Q: The target is a DUF1566 domain-containing protein from Pseudomonas, with this sequence: MNAQQQLTPPAIGEAWSGQGGIYLGLRRYPEGLCHVIVAEKDLPGRHAYGDYGVSVEATSRTDGRTNTAILLAREGKHSAAIAAAGYTADGHADFYLSAIGELHHAWQYAPESFSEDWYYLSSTQYSAYGAYHMVFENGWLSLDVKDHERLVRPVRRFLQ

The starting minibinder is: MRPYREVTMKFRGPREEELPRLANDGFRAVREYAERNHLGSDEIAALFDFGRNESGDYELTVHLRIAVR

Backbone model:
Amino acid sequence: MNAQQQLTPPAIGEAWSGQGGIYLGLRRYPEGLCHVIVAEKDLPGRHAYGDYGVSVEATSRTDGRTNTAILLAREGKHSAAIAAAGYTADGHADFYLSAIGELHHAWQYAPESFSEDWYYLSSTQYSAYGAYHMVFENGWLSLDVKDHERLVRPVRRFLQ
Amino acid sequence: MRPYREVTMKFRGPREEELPRLANDGFRAVREYAERNHLGSDEIAALFDFGRNESGDYELTVHLRIAVR
Repeated sequence: MNAQQQLTPPAIGEAWSGQGGIYLGLRRYPEGLCHVIVAEKDLPGRHAYGDYGVSVEATSRTDGRTNTAILLAREGKHSAAIAAAGYTADGHADFYLSAIGELHHAWQYAPESFSEDWYYLSSTQYSAYGAYHMVFENGWLSLDVKDHERLVRPVRRFLQ
Repeated sequence: MRPYREVTMKFRGPREEELPRLANDGFRAVREYAERNHLGSDEIAALFDFGRNESGDYELTVHLRIAVR
């Protein structure tokens, strides 16, 4: 049996050493109650949701891992999902493109590391033409054109 | 961060069922504006604000933030 002190989370908003980023607290997911970790910094550059004019089934407002898997399974140009899924930190490679609810959670509990000057893209499709994005300046959930490039902050989660 | 100027676009319809069309009109208008004005993605951002106006119509207001040189 492995009794690891590393499984004790830090305070919400603090980096969790060894877990790949900033601790956002607990959220309920299909697999159960999970610790949520957001990457410590934005990915370099800007990335698009992609495939303007094509409807996809990545519509979860709460589960960006499922959305990301749907986007990655397609041959489309979903560069934001590809970039988020390719991110690694502290040996963890299970990051994904945040759903809009996961970004809003980050705004509520740990907004300090996010840019207020730019918009963050979510994995959550609105329609064939647009996806949800988060404005950290004021917590606004809004819509954005799929082929415009925005900031990406990947997220990961694991069971408590 | 560069200063921005703001442009507002409005789209209206009399029934709730038209909200998806208003959104699609908004997406097209933003994309066309960026293309016509030679704006890269890092020079234009939009906020979509849905509501009802004083006449009771459903209304999308698109607030564009456009970088200035």

A: All structures and shifts in binding described here are computed predictions, not measurements.

Q: What happens when the first step changes the binder by N24D and R28I?

A: The pair is expected to enhance affinity, and both enter the working design. In the binder's helix, Asp24 keeps the contact Asn24 makes with target Tyr129 and adds a hydrogen bond to target Ser127. Position 28 only grazes target Tyr52, as either arginine or isoleucine. A carboxylate is a good hydrogen bond acceptor, so the new bond may explain the gain, but neither change is tested alone.

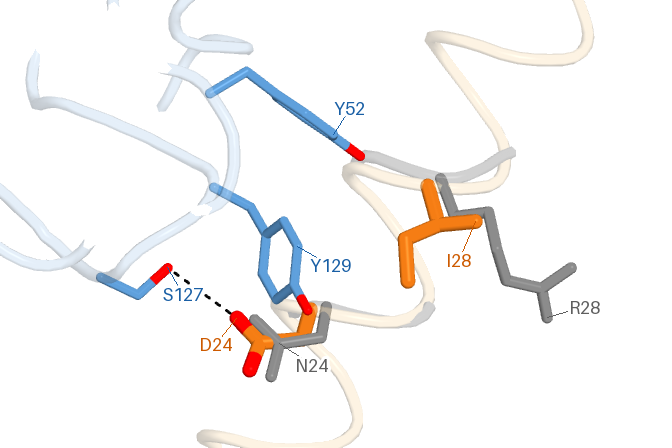
N24D and R28I beside target Tyr52, Ser127 and Tyr129, with old side chains gray, new ones orange and target residues blue. In every panel, a dashed line is a polar contact in that particular model; a bond that most other predictions lack is treated as absent in the text.

Q: How about D42T with A45L?

A: Together they are predicted to be neutral, and neither is kept. In the binder's loop, Thr42 rests against target Arg46, which Asp42 hardly reaches. On the second strand, Leu45 meets target Trp118 and Tyr119 just as alanine does. Binder Arg2 also withdraws from target Arg46 and Trp118, so small gains and losses may cancel.

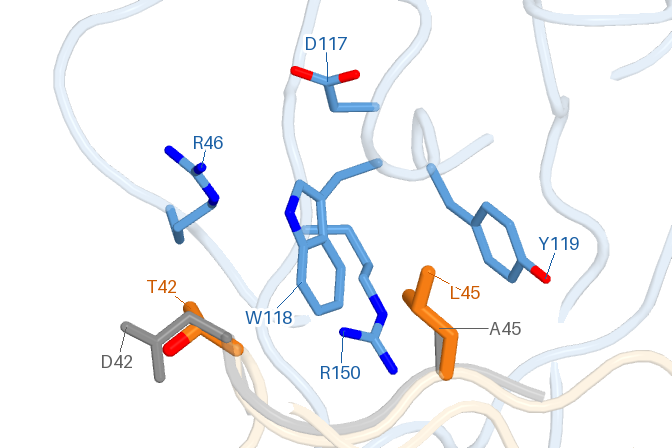
D42T and A45L with target Arg46, Trp118 and Tyr119.

Q: What does A23V do?

A: It is expected to reduce affinity, so Ala23 stays. Either side chain lies against target Tyr126 from the helix, and the contacts offer no clear explanation. Valine's branched side chain may fit less comfortably there, and it generally suits a helix less well than alanine.

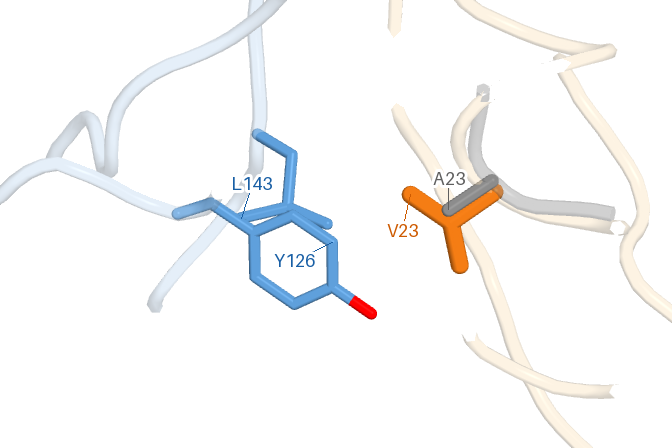
A23V near target Tyr126 and Leu143.

Q: And R2K together with L19I?

A: Predicted affinity is essentially unchanged, and the working design stays as it is. Near the binder's N terminus, Arg2 leans on target Trp118 but sits close to the positive charge of target Arg46. Lys2 gives up both and only brushes target Asp117, perhaps trading lost packing for less repulsion. Helix position 19 has only marginal contact with target Tyr126 either way.

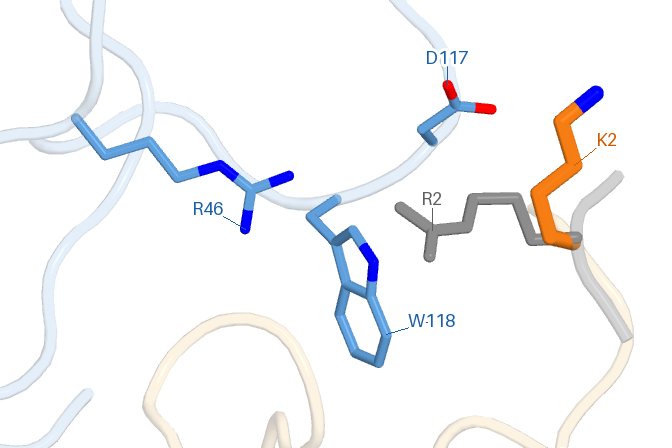
R2K with target Arg46, Asp117 and Trp118.

Q: What comes of combining A23V with D42F?

A: This step is predicted to be strongly deleterious and is discarded. Val23 still touches target Tyr126, while Phe42 spreads across target Arg46, Trp118, Arg150 and Leu151, where aspartate makes little contact. Elsewhere, binder Phe50 loses target Leu143. Since the drop exceeds that for A23V alone, the bulky ring probably adds a cost, perhaps by shifting how the binder sits. Touching more of the target need not mean fitting it better.

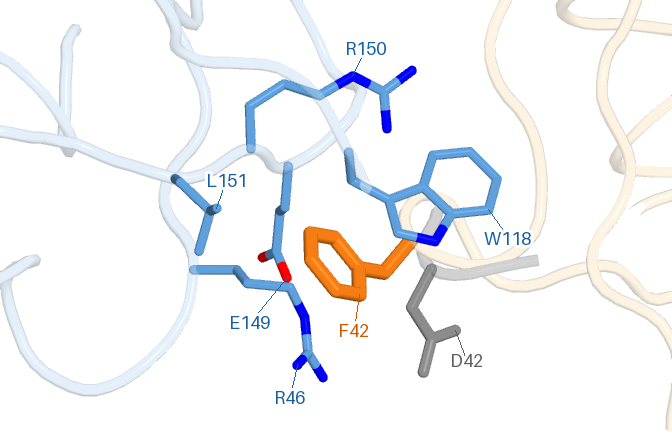
D42F among target Arg46, Trp118, Arg150 and Leu151.

Q: What about D49G?

A: No appreciable effect on affinity is expected, and Asp49 remains. From the second strand, the aspartate lies against target Trp140, whereas glycine has no lasting contact with the target. That suggests this side chain contributes little overall, despite sitting at the interface.

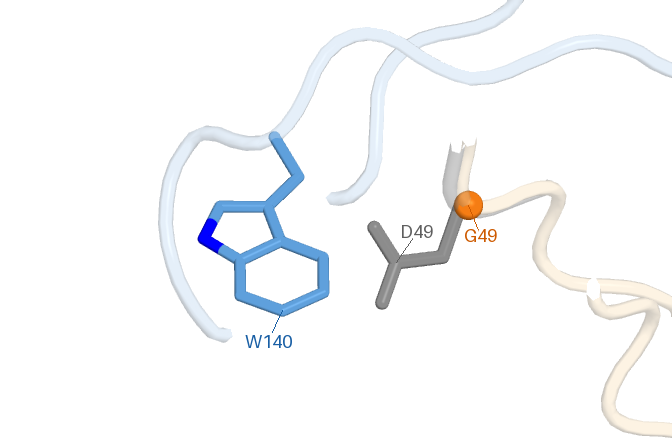
D49G beside target Trp140.

Q: How do R31Y and L47I fare?

A: They are expected to reduce affinity and are not carried forward. In the helix, Arg31 lies against target Tyr52 and Val145 and forms a salt bridge with target Asp147. Tyrosine preserves the packing but has no positive charge for the bridge. On the second strand, Ile47 keeps target Trp140 but loses leucine's contact with target Tyr119. Either loss could matter, and a new contact between binder Ile28 and target Tyr129 apparently does not compensate.

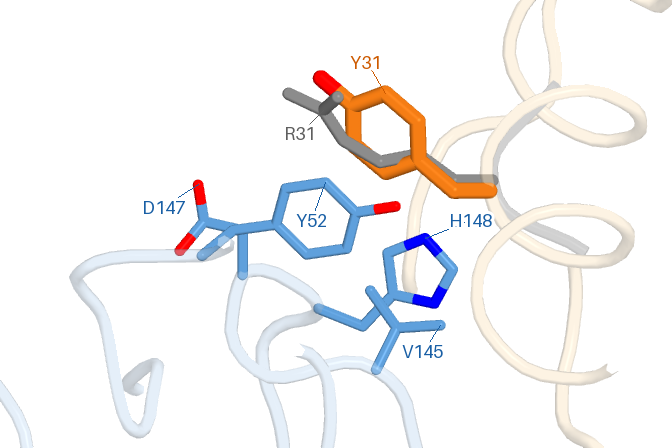
R31Y with target Tyr52, Val145 and Asp147.

Q: What is the effect of F27L?

A: It is predicted to be beneficial, and Leu27 joins the working design. This helix position faces a patch formed by target Tyr129, Gly130, Leu143, Asp144 and Val145. Leucine retains all of these, giving up only phenylalanine's contact with target Tyr126. Meanwhile, binder Ile28 gains target Tyr129, and binder Arg2 leaves target Arg46 and Trp118. The patch seems to need no aromatic ring, and a smaller, more flexible hydrophobic side chain may let the helix settle better.

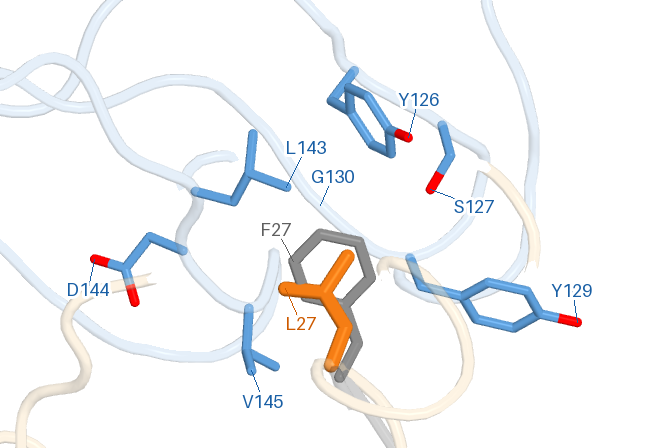
F27L amid target Tyr126, Tyr129, Gly130, Leu143, Asp144 and Val145.

Q: And S41D paired with F48M?

A: Affinity is expected to fall, so both are dropped. Loop residue Ser41 hydrogen bonds to the backbone of target Glu149. Aspartate loses that bond and places a negative charge near the same glutamate, a plausible source of harm. Met48 preserves phenylalanine's backbone bond to target Ser142 and its packing against target Leu143, though neighboring binder Leu47 loses target Tyr119. The two changes' shares cannot be separated.

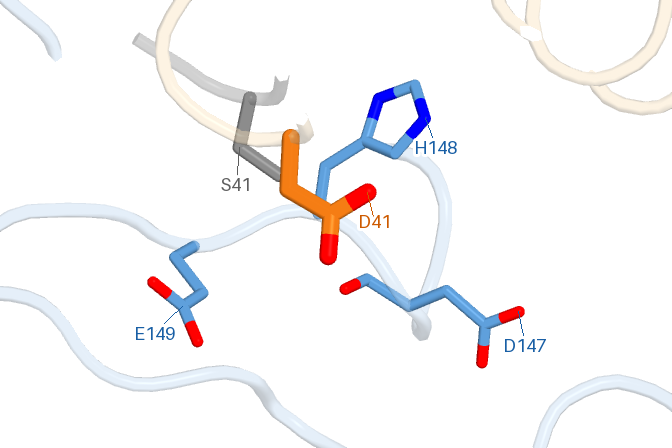
S41D near target Asp147, His148 and Glu149.

Q: What happens with A45P?

A: The change is predicted to be deleterious, and Ala45 is retained. Alanine touches target Trp118 and Tyr119, while proline reaches only the tyrosine. Next door, binder Ile44 loses its backbone hydrogen bond to target Arg150. Proline's ring restricts the backbone, and here it may pull the strand out of position.

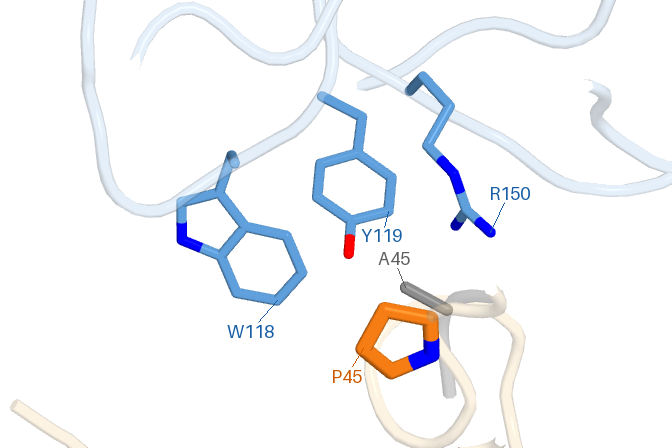
A45P with target Trp118, Tyr119 and Arg150.

Q: What about P20L with R31P?

A: These are expected to reduce affinity greatly, and neither is adopted. Leu20 makes fuller contact with target Tyr126 than proline does. Pro31 still meets target Tyr52 and Val145, but the salt bridge to target Asp147 disappears. Proline also lacks the amide hydrogen needed within a helix. New contacts from binder Leu27 to target Tyr52 and Tyr126 would fit a shifted helix, so distortion may compound the lost charge, although P20L could contribute too.

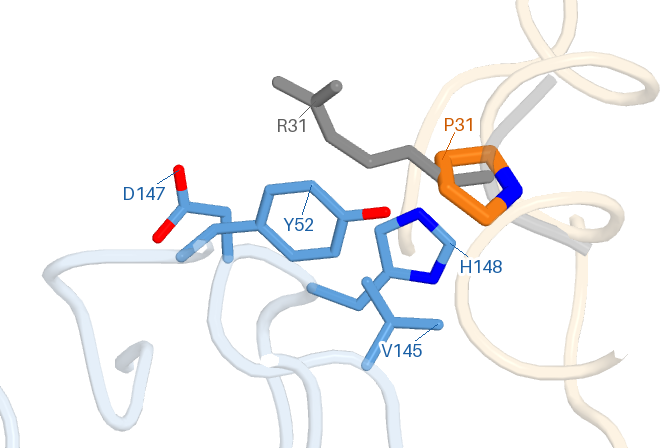
R31P beside target Tyr52, Val145 and Asp147.

Q: How does the step with D42N and A46P turn out?

A: It is expected to enhance affinity, and the working design takes both changes. Asn42 packs against target Arg46 and hydrogen bonds to it, where aspartate only skims it. On the second strand, Pro46 sits against target His133 and Asp144, replacing alanine's glancing contacts. Binder Arg2 gains a salt bridge to target Asp117 and returns to target Trp118, though also to the like charge of Arg46. Proline may steady a backbone shape that already suits this spot, but the credit belongs to the pair.

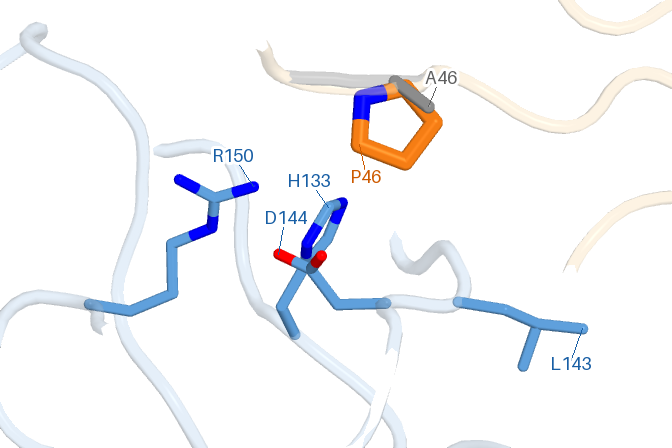
A46P near target His133, Leu143, Asp144 and Arg150.

Q: What does A67P do?

A: A loss of affinity is predicted, so Ala67 stays. On the third strand, both alanine and proline touch target Trp118. With proline, however, binder Arg2 and Tyr4 lose that tryptophan, and Arg2 loses its salt bridge to target Asp117. Proline may disturb the strand pairing that positions the binder's N-terminal segment.

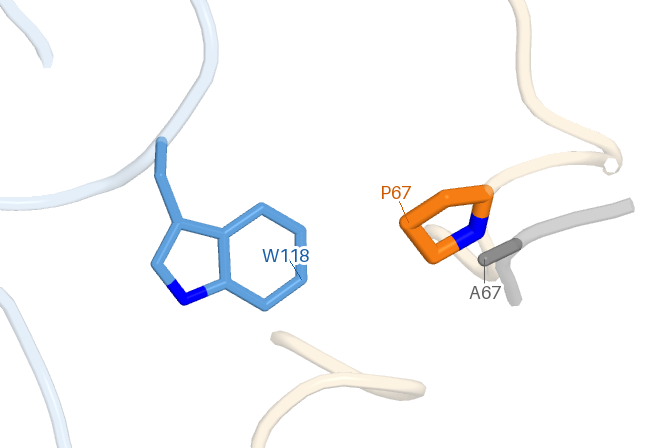
A67P beside target Trp118.

Q: And D49F along with I66V?

A: The combination is predicted to be deleterious and is set aside. Phe49 contacts target Trp140 as aspartate does, while Val66 on the third strand loses isoleucine's faint contact with target Trp118. Farther away, binder Asn42 loses its hydrogen bond to target Arg46, and binder Arg2 parts from Trp118. These indirect losses may explain the result, but which change causes them is unclear.

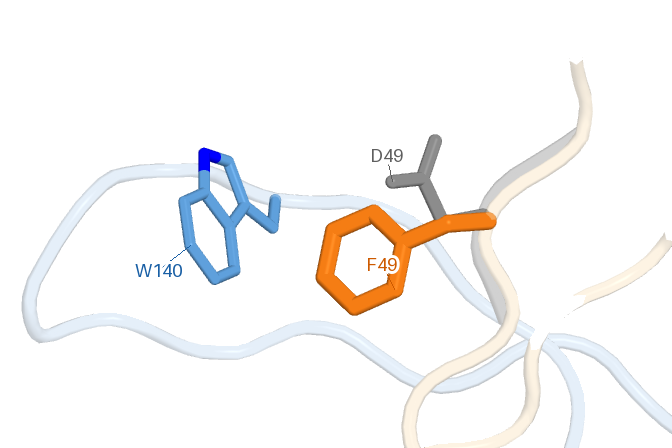
D49F next to target Trp140.

Q: How does R65K compare?

A: It is predicted to be neutral, and the working design keeps Arg65. From the third strand, both side chains lie against target Trp118 and hydrogen bond to target Tyr119. Only arginine forms a salt bridge with target Glu137, so that bridge appears dispensable when the other contacts survive.

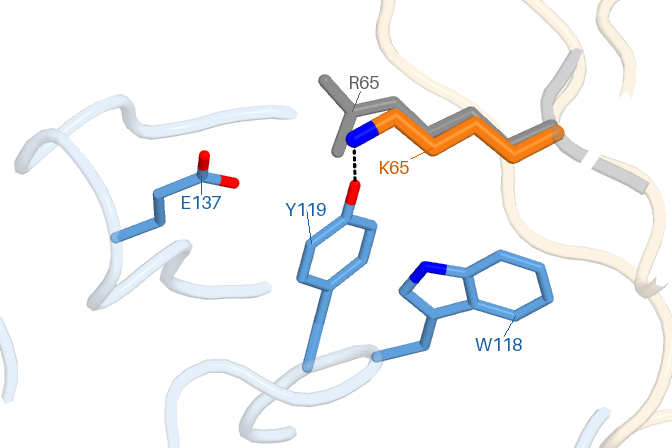
R65K with target Trp118, Tyr119 and Glu137.

Q: What about D49R?

A: Affinity is expected to stay about level, and the change is not kept. Arginine rests on target Trp140 just as aspartate does. Since both reversing the charge and removing the side chain make little difference, charge at position 49 seems unimportant.

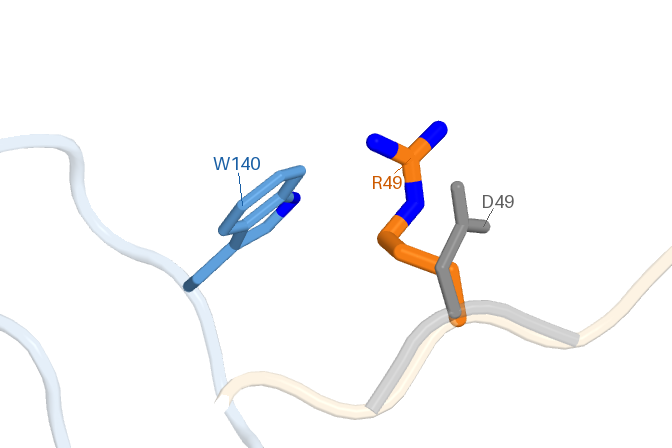
D49R alongside target Trp140.

Q: Which design comes out best overall?

A: The one carrying N24D, F27L, R28I, D42N and A46P. It is expected to have much higher affinity than the starting binder, and its interface is predicted with confidence. Its sequence is: MRPYREVTMKFRGPREEELPRLADDGLIAVREYAERNHLGSNEIAPLFDFGRNESGDYELTVHLRIAVR

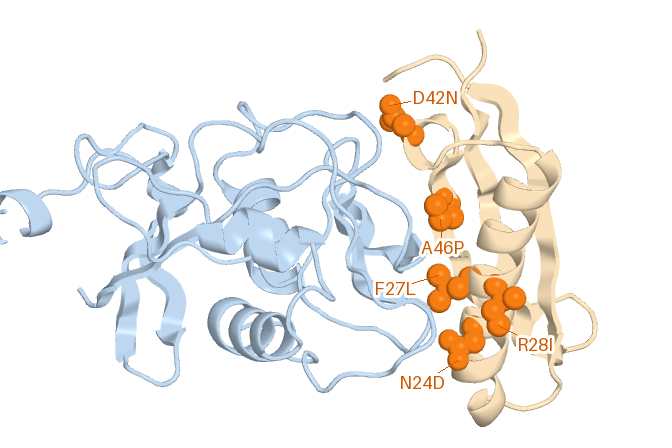
The whole final complex, with the target pale blue, the binder pale orange and side chains that differ from the start as orange spheres.

Q: What does this target want from a binder?

A: Along the binder's helix, the predictions favor a small alanine at 23 against target Tyr126, and leucine over phenylalanine at 27 against target Tyr129, Leu143 and Val145. Asp24, which bonds to target Ser127, is favored jointly with Ile28. Arginine at 31 appears worth keeping for its packing and its salt bridge to target Asp147.

In the binder's loop and second strand, they favor a small hydrogen bond donor, Ser41, beside target Glu149, and the pair of Asn42 and Pro46 facing target Arg46 and His133 respectively. The backbone at 44 and 48 holds hydrogen bonds to target Arg150 and Ser142. Binder Arg2, Tyr4, Ala45, Arg65 and Ala67 gather around target Trp118. There is some latitude, with lysine tolerated at 65 and glycine or arginine at 49.

The predictions argue against valine at 23 and proline at 45 or 67. With less certainty, because these come in paired changes, they also disfavor tyrosine or proline at 31, a negative charge at 41, and phenylalanine at 42 or 49.